Biochemist: The target is the probable GTP-binding protein EngB from Mycoplasma pneumoniae: MEARFLKSASDLESCPQDSVKEVCFMGRSNVGKSSLINAFFQKKLAKTSATPGRTQLLNFFEYNRKRFVDLPGYGFAKLSKVQKEAITNLLTQFLNFRQNLTGVVLVIDSGVVTVQDQEVVKTILQTGLNFLVIANKFDKLNQSERFHTQNKLAHFLKVNPNKCLFVSAKTGYNLQVMHKQIFELFKADGQAI

The starting nanobody, numbered sequentially along its chain, is: EVQLVESGGGLVEAGGSLRLSCVASGLTSSTGALAWFRQVPGQEREFVSHINLVRGKTYYADSVKGRFTISRDNAKNAMYLQMNELKPDDTAVYYCAAAGKTSPSIPPRIVYDFWGQGTQVTVSS

The two are predicted to dock like this:
């Protein structure tokens, strides 16, 4: 079933008011989250932007009878303090209190893993939500950098290594595995291992 | 209006157990989380444990994990903290707290807006 846009929302109250289960996409600005989402949907629905996150829009999509939510990017340096706080507040409220949410895809840059990424992982772990860390832009690393990040990422984020997957939205590396694992996030009992 | 009343504190010898209770009135479907904090005089409040009411999940500070258990009785509008293997370092005033689903949230933390008056726990060596 082809992916399609459903609606935008600016807060939890304006999100769809039903019981449809959701998986969301999170990540810092500039990790290639929109490009990865478009590769996952096999359709250009998520907009790429040089200036993301000035609005706090949650974008809802349907794909293969499942609902997906693209969250605003965090950590964009050019935002005001107020704008940064509004985005992080919305993200934290969504992760903790969006009843429909059952899984999280955290998109990071495989070459640039930050303290903000660690803070988001900690938030996810505290919620108990199912999750997958997608380390994007693997194609931009040389052989030494690939070896280093593959051995250190899970330790730095303090997660089980089987929660991490290295991909490239640009080259298509590992995207079929990613596609399967994202849909597995809707499964309640088989993924906690 | 949310109101929180703690009870069950007291004096206990090291290695002993206590069970704290928090009776919460005025909770609604808009309440997102319940928590326990503790405070030693002259120090900032320290997170102990929470229940995320939306996720049905509990979370513990590392200092109490494995020794403390948070639980809830929805019929009684009560939250409990079972404290086992108590240490002198657990001596503090324990507070019950609540957050709404729209309360400010600052990663990695939920910000709590409603607080009880506290109950003293004293662990003697």
């Amino acid at each position: 079933m082809e992916a399609r846009f459903l609606k935008s929302a600016s807060d939890l109250e304006s999100c769809p008011q039903d019981s449809v289960k959701e998986v969301c996409f999170m990540g810092r600005s500039n990790v290639g989250k929109s490009s990865l989402i478009n590769a996952f949907f096999q359709k250009k629905l998520a907009k790429t932007s040089a200036t993301p996150g000035r609005t706090q829009l949650l974008n809802f999509f349907e794909y293969n009878r499942k609902r997906f939510v693209d969250l605003p990017g965090y950590g964009f340096a050019k935002l005001s303090k107020v704008q940064k706080e509004a985005i992080t507040n919305l993200l934290t409220q969504f992760l903790n209190f969006r009843q429909n949410l059952t899984g999280v895809v955290l998109v990071i840059d495989s070459g640039v893993v930050t303290v903000q990424d660690q803070e988001v992982v900690k938030t996810i772990l505290q919620t108990g939500l199912n999750f997958l860390v997608i380390a994007n832009k693997f194609d931009k690393l040389n052989q030494s950098e690939r070896f280093h990040t593959q051995n250190k990422l899970a330790h730095f984020l303090k997660v089980n290594p089987n929660k991490c997957l290295f991909v490239s939205a640009k080259t298509g590396y590992n995207l079929q595995v990613m596609h399967k694992q994202i849909f597995e996030l809707f499964k309640a009992d088989g993924q906690a291992i | 209006e949310v109101q929180l009343v703690e009870s069950g504190g007291g004096l206990v010898e090291a290695g002993g157990s206590l069970r704290l209770s928090c009776v919460a009135s005025g909770l609604t479907s808009s309440t997102g989380a319940l928590a326990w904090f503790r405070q030693v005089p002259g120090q900032e409040r320290e997170f102990v444990s929470h229940i995320n009411l939306v996720r049905g999940k509990t979370y513990y500070a590392d200092s109490v994990k494995g020794r403390f258990t948070i639980s809830r009785d929805n019929a009684k509008n009560a939250m409990y903290l079972q404290m086992n293997e108590l240490k002198p370092d657990d001596t503090a005033v324990y507070y019950c707290a609540a957050a709404g689903k729209t309360s400010p949230s600052i990663p990695p933390r939920i910000v709590y807006d409603f607080w009880g008056q506290g109950t003293q726990v004293t662990v003697s060596s």

Structural biologist: All structures and binding effects here are computed predictions, not measurements.

Biochemist: The first variant combines K57E, S103H and S105F. In the binder, Lys57 grazes target Thr127 and Gly128, Ser103's backbone hydrogen-bonds to target Gln93, and Ser105 contacts target Asn89 and Thr92. Is this predicted to be the better binder?

Structural biologist: No, it is predicted comparable, so the starting design remains our template. Glu57 sits closer to the same partners, His103 keeps the backbone bond, and Phe105 reaches target Asn96 and Phe97. The pose shifts and other contacts disappear, perhaps cancelling the gains.

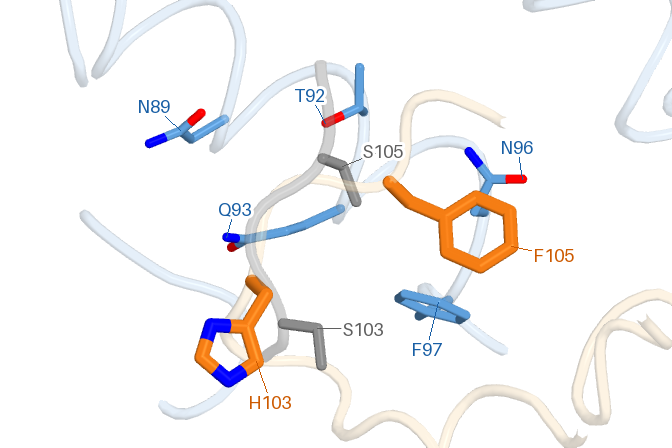
S105F and S103H near target Asn89, Thr92, Gln93, Asn96 and Phe97, with old side chains gray, new ones orange and target residues blue. In every panel, a dashed line is a polar contact in that particular model; the text counts only contacts that most of the models share.

Biochemist: Next come R55E and S105V. Binder Arg55, in CDR2, hydrogen-bonds to the target backbone at Leu95, Arg98 and Leu101, while Ser105 meets target Asn89 and Thr92. With only these differences, would binding remain the same?

Structural biologist: No, predicted binding falls sharply, and no reliable pose emerges. Glutamate cannot donate hydrogen bonds to backbone carbonyls as arginine does, a plausible cause, though Val105 may contribute.

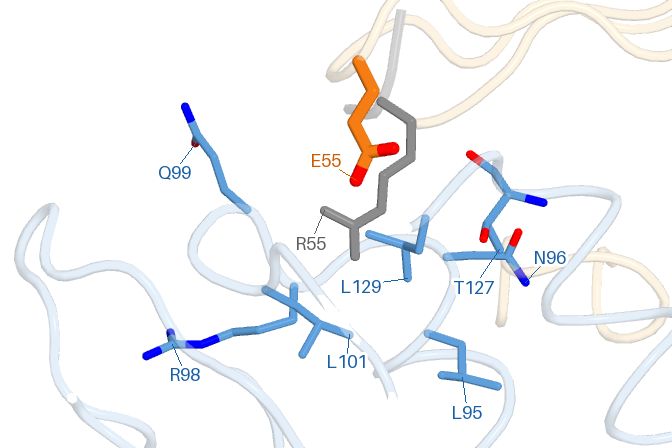
R55E laid onto the template's pose, near target Leu95, Arg98 and Leu101.

Biochemist: Binder Pro107, in CDR3, only brushes target Thr88. Would P107S count as affinity-maturing?

Structural biologist: Yes, it matures predicted affinity and becomes the template. Ser107 merely skims target Asn89, but binder Thr102 trades its bond to target Gln93 for contacts with Leu12 and Glu13. Removing proline's backbone constraint may let the loop settle better.

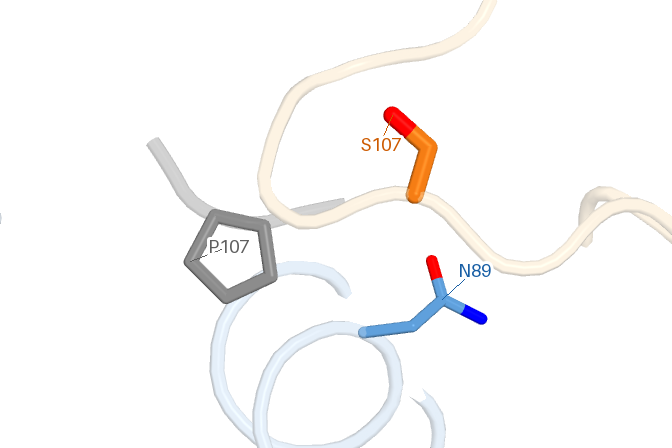
P107S beside target Asn89, with the old binder laid onto the new pose.

Biochemist: Now take R55Y, Y59Q and K101W. Binder Arg55 holds the target backbone, Tyr59 hydrogen-bonds to target Gln126, and Lys101 rests against target Phe97. Is this variant expected to bind better?

Structural biologist: No, it is predicted far worse, without a dependable pose. Tyrosine probably cannot reproduce arginine's spread of hydrogen bonds, although the three substitutions cannot be separated.

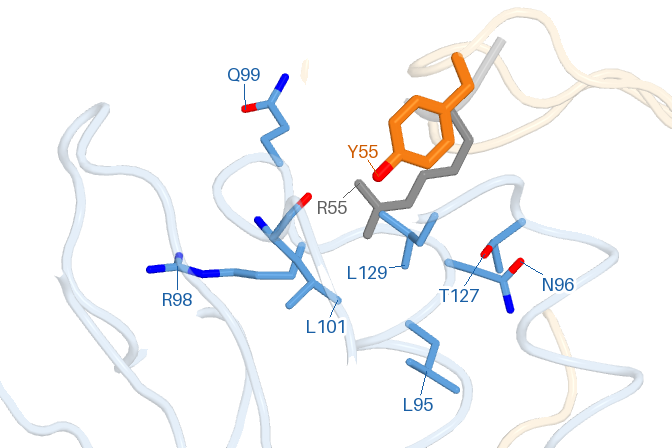
R55Y laid onto the template's pose, near target Leu95, Arg98, Leu101 and Leu129.

Biochemist: What about N52D, V54T and I106S? Binder Asn52 hydrogen-bonds to target Asn96, Val54 lies against target Phe97 and Gln99, and Ile106 against target Glu85. Would binding hold steady?

Structural biologist: No, computed binding drops steeply, and the binder's placement is uncertain. Aspartate lacks asparagine's side-chain donor, and the other substitutions remove hydrophobic surface; any of these could matter.

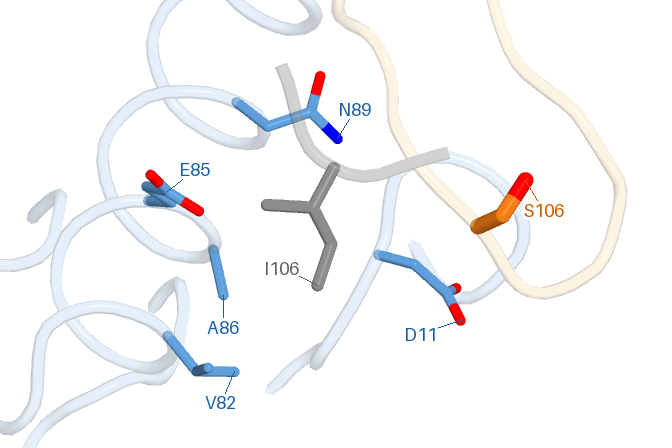
I106S laid onto the template's pose, near target Val82, Glu85 and Asn89.

Biochemist: N52T and R55T replace the binder residues bonded to target Asn96 and the surrounding backbone. Would they mature affinity?

Structural biologist: No, they severely erode predicted affinity and leave no trustworthy pose. Threonine can donate a hydrogen bond, but is probably too short to rebuild this network.

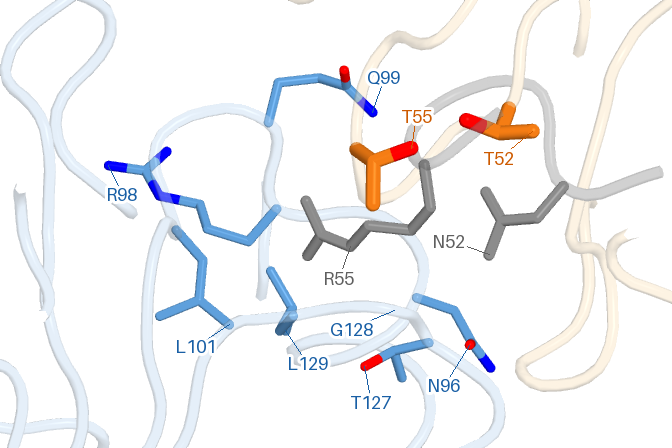
R55T and N52T near target Asn96, Arg98 and Leu101.

Biochemist: Consider A99T, G100P and P108F in CDR3. Binder Ala99 has no steady contact, Gly100 grazes target Phe97, and Pro108 touches target Thr88 while its backbone bonds to Thr92. Is this the better binder?

Structural biologist: Yes, it is predicted better, and all three enter the template. Phe108 nestles among target Tyr74, Thr88, Leu91 and Val120, its backbone bonding to Thr123. Binder Ser105 gains hydrogen bonds to target Asn89 and Thr92, while Thr99 and Pro100 only skim target Phe97. Filling a largely hydrophobic patch with a ring is the likeliest explanation, though it is not isolated here.

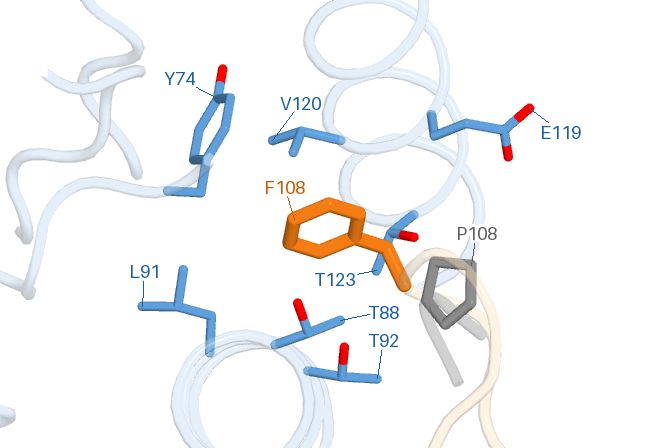
P108F among target Tyr74, Thr88, Leu91 and Val120, with the old binder laid onto the new pose.

Biochemist: Then A33S, S103A and F108R. Binder Ala33 touches target Phe97, Ser103 bonds to target Gln93, and Phe108 occupies that patch. Would binding stay the same?

Structural biologist: No, modelled binding decreases greatly. Ser33 and Ala103 preserve their contacts, but Arg108 hardly engages the patch. That points to a charged side chain being a poor replacement for the ring.

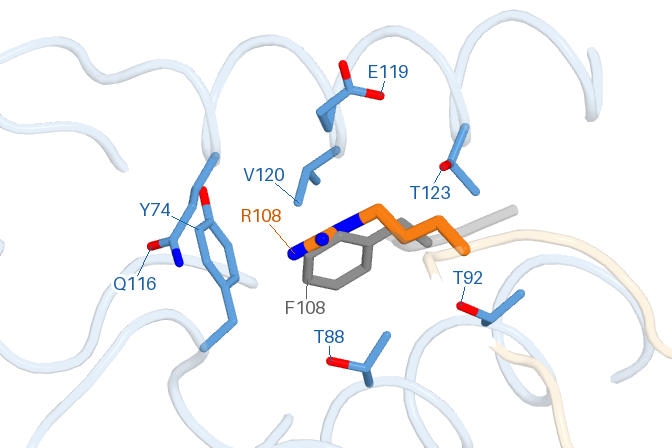
F108R near target Tyr74, Thr88, Val120 and Thr123.

Biochemist: How about G32Q, V54N and Y59N? Binder Gly32 brushes target Phe97, Val54 meets target Phe97 and Gln99, and Tyr59 leans on target Gln126. Are these affinity-maturing?

Structural biologist: No, predicted affinity erodes badly, with no pose firm enough to interpret. The asparagines may sacrifice nonpolar packing, or glutamine may crowd the space glycine leaves.

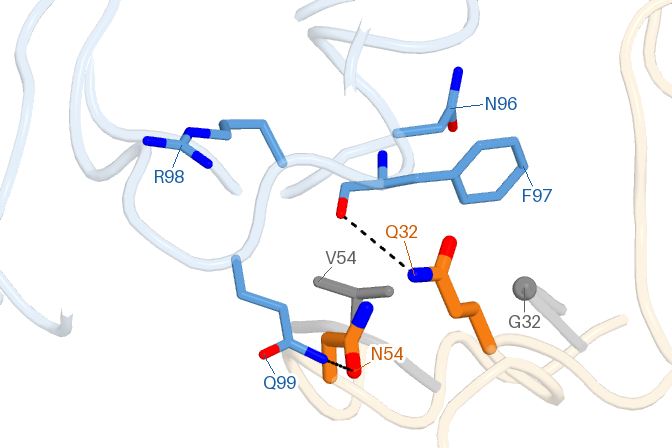
V54N and G32Q near target Phe97 and Gln99.

Biochemist: Next are A33M and P104R. Binder Ala33, in CDR1, contacts target Phe97, and Pro104 just reaches target Asn89. Is this variant predicted to bind better?

Structural biologist: Yes, it is predicted better and becomes the template. Met33 covers target Asn96 as well as Phe97, whereas Arg104 remains peripheral. The longer nonpolar side chain plausibly fills spare room, though losing another proline could also help.

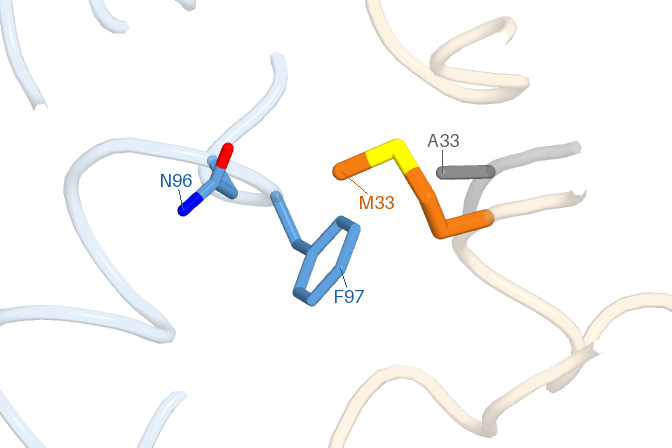
A33M beside target Asn96 and Phe97.

Biochemist: K101S and S103K alter the binder residues touching target Phe97 and Gln93, respectively. If they were the only differences, would binding be unchanged?

Structural biologist: No, it is expected to decrease. Both positions keep their partners, but hydrogen bonds rearrange elsewhere, with binder Thr102 losing its bond to target Gln93, and Ser105 its bond to target Thr92. The cost may therefore be indirect, through the loop's shape.

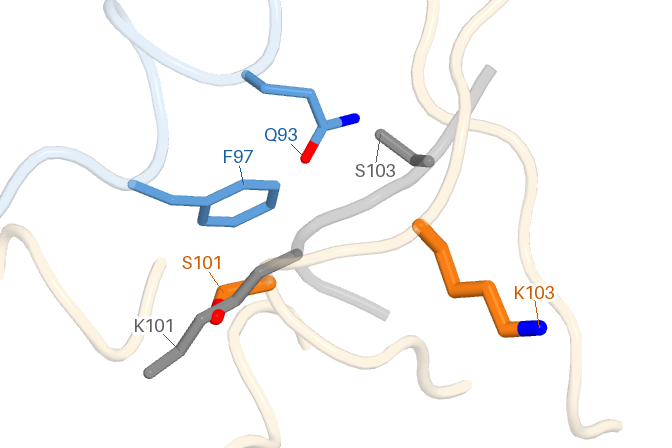
S103K and K101S beside target Gln93 and Phe97.

Biochemist: Now S107G and I110Q. Binder Ser107 lightly touches target Thr88 and Glu119, and Ile110 sits against target Asn96 and Phe97. Would this pair mature affinity?

Structural biologist: No, predicted affinity stays about flat, and the template stands. Gly107 makes little contact, while Gln110 hydrogen-bonds to target Asn96 and still touches Phe97. Binder Ser105 loses hydrogen bonds, so gains and losses may balance.

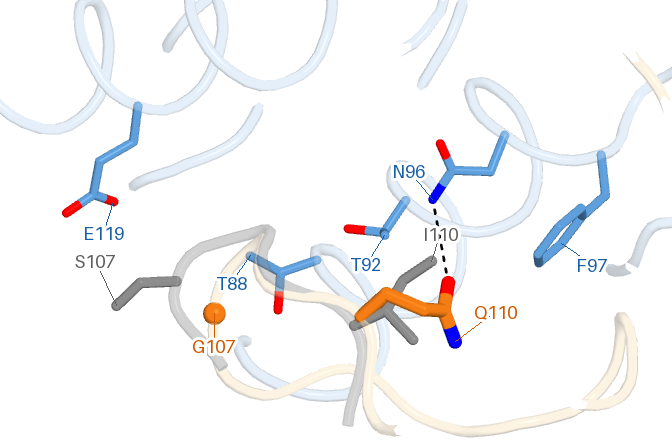
I110Q and S107G near target Thr88, Thr92, Asn96 and Phe97.

Biochemist: Take N52R, T102S and S105N. Binder Asn52 bonds to the backbone of target Asn96, Thr102 to target Gln93, and Ser105 to target Thr88, Asn89 and Thr92. Is this the better binder?

Structural biologist: No, it is predicted much worse. Arg52 adds bonds around target Leu95 and Asn96, but the pose shifts and binder Arg55 loses its own bonds there. Ser102 and Asn105 also lose their positions' hydrogen bonds. The larger side chains may displace a network that already fits.

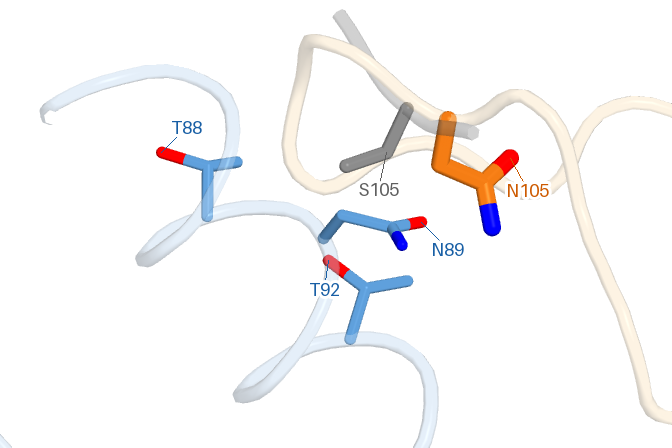
S105N beside target Thr88, Asn89 and Thr92.

Biochemist: S107P restores the binder's original proline where serine grazes target Thr88 and Glu119. With that difference alone, would binding remain the same?

Structural biologist: No, predicted binding decreases. Pro107 still makes only glancing contact, and binder Arg55 loses its bond to target Asn96. Local contacts explain little, but serine beats proline twice and glycine appears tolerated, suggesting that backbone freedom matters here.

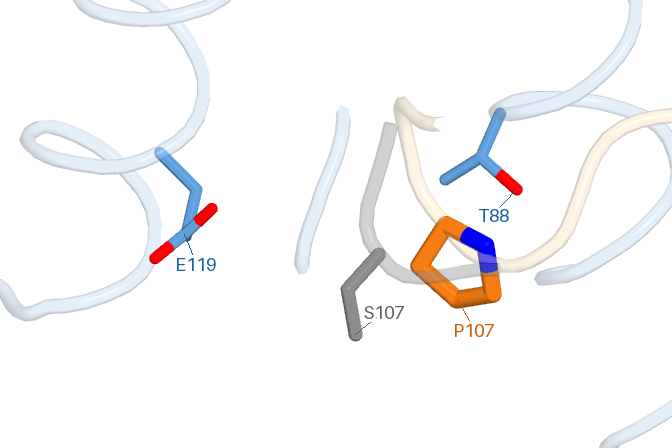
S107P near target Thr88 and Glu119.

Biochemist: M33A, R104P and F108P also restore starting residues. Binder Met33 covers target Asn96 and Phe97, Arg104 skims target Asn89, and Phe108 fills the hydrophobic patch. Would this count as maturation?

Structural biologist: No, it greatly erodes predicted affinity. The pose shifts, Ala33 no longer reaches target Asn96, and Pro108 gives up target Tyr74, Leu91 and Val120. This supports the value of bulk at binder positions 33 and 108, without separating their effects from proline's return at 104.

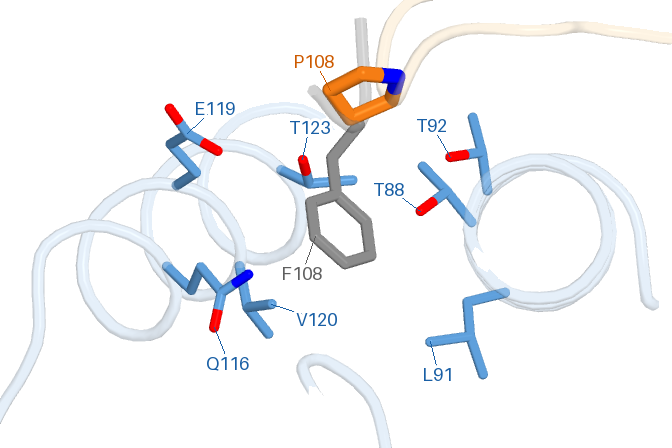
F108P near target Thr88, Leu91, Thr92 and Val120.

Biochemist: Which design comes out best overall?

Structural biologist: The template carrying A33M, A99T, G100P, P104R, P107S and P108F, predicted to bind far better than the start, with a confidently modelled interface: EVQLVESGGGLVEAGGSLRLSCVASGLTSSTGMLAWFRQVPGQEREFVSHINLVRGKTYYADSVKGRFTISRDNAKNAMYLQMNELKPDDTAVYYCAATPKTSRSISFRIVYDFWGQGTQVTVSS

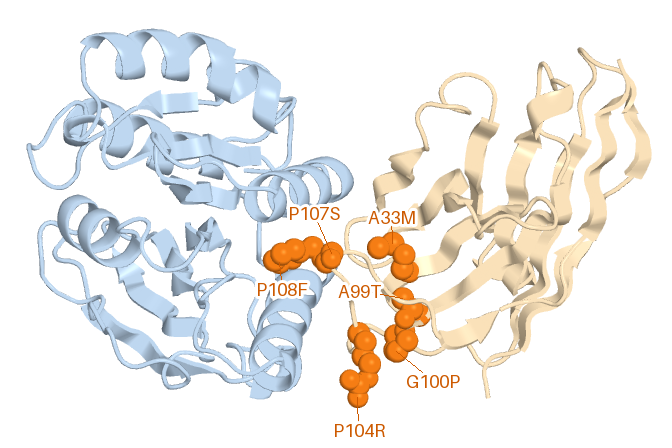
The final complex, with the target pale blue, the binder pale orange and side chains differing from the start as orange spheres.

Biochemist: What does this target want from a binder?

Structural biologist: The predictions favor two anchoring regions. Around target Asn96 and Phe97, they favor hydrogen-bond donors facing exposed backbone, binder Asn52 and the long Arg55, surrounded by packing from Met33, Val54, Lys101 and Ile110, where glutamine also seems tolerated. At target Tyr74, Leu91 and Val120, they favor a large hydrophobic side chain such as binder Phe108. Between these regions, the binder's small, polar Ser105 and the backbone of Thr102 and Ser103 bond to the target helix.

They disfavor proline at binder position 107. Variants that replace Asn52 or Arg55, make Val54 polar, or put arginine or proline at 108 also fare much worse in the predictions, although each of those lessons rests on combined substitutions.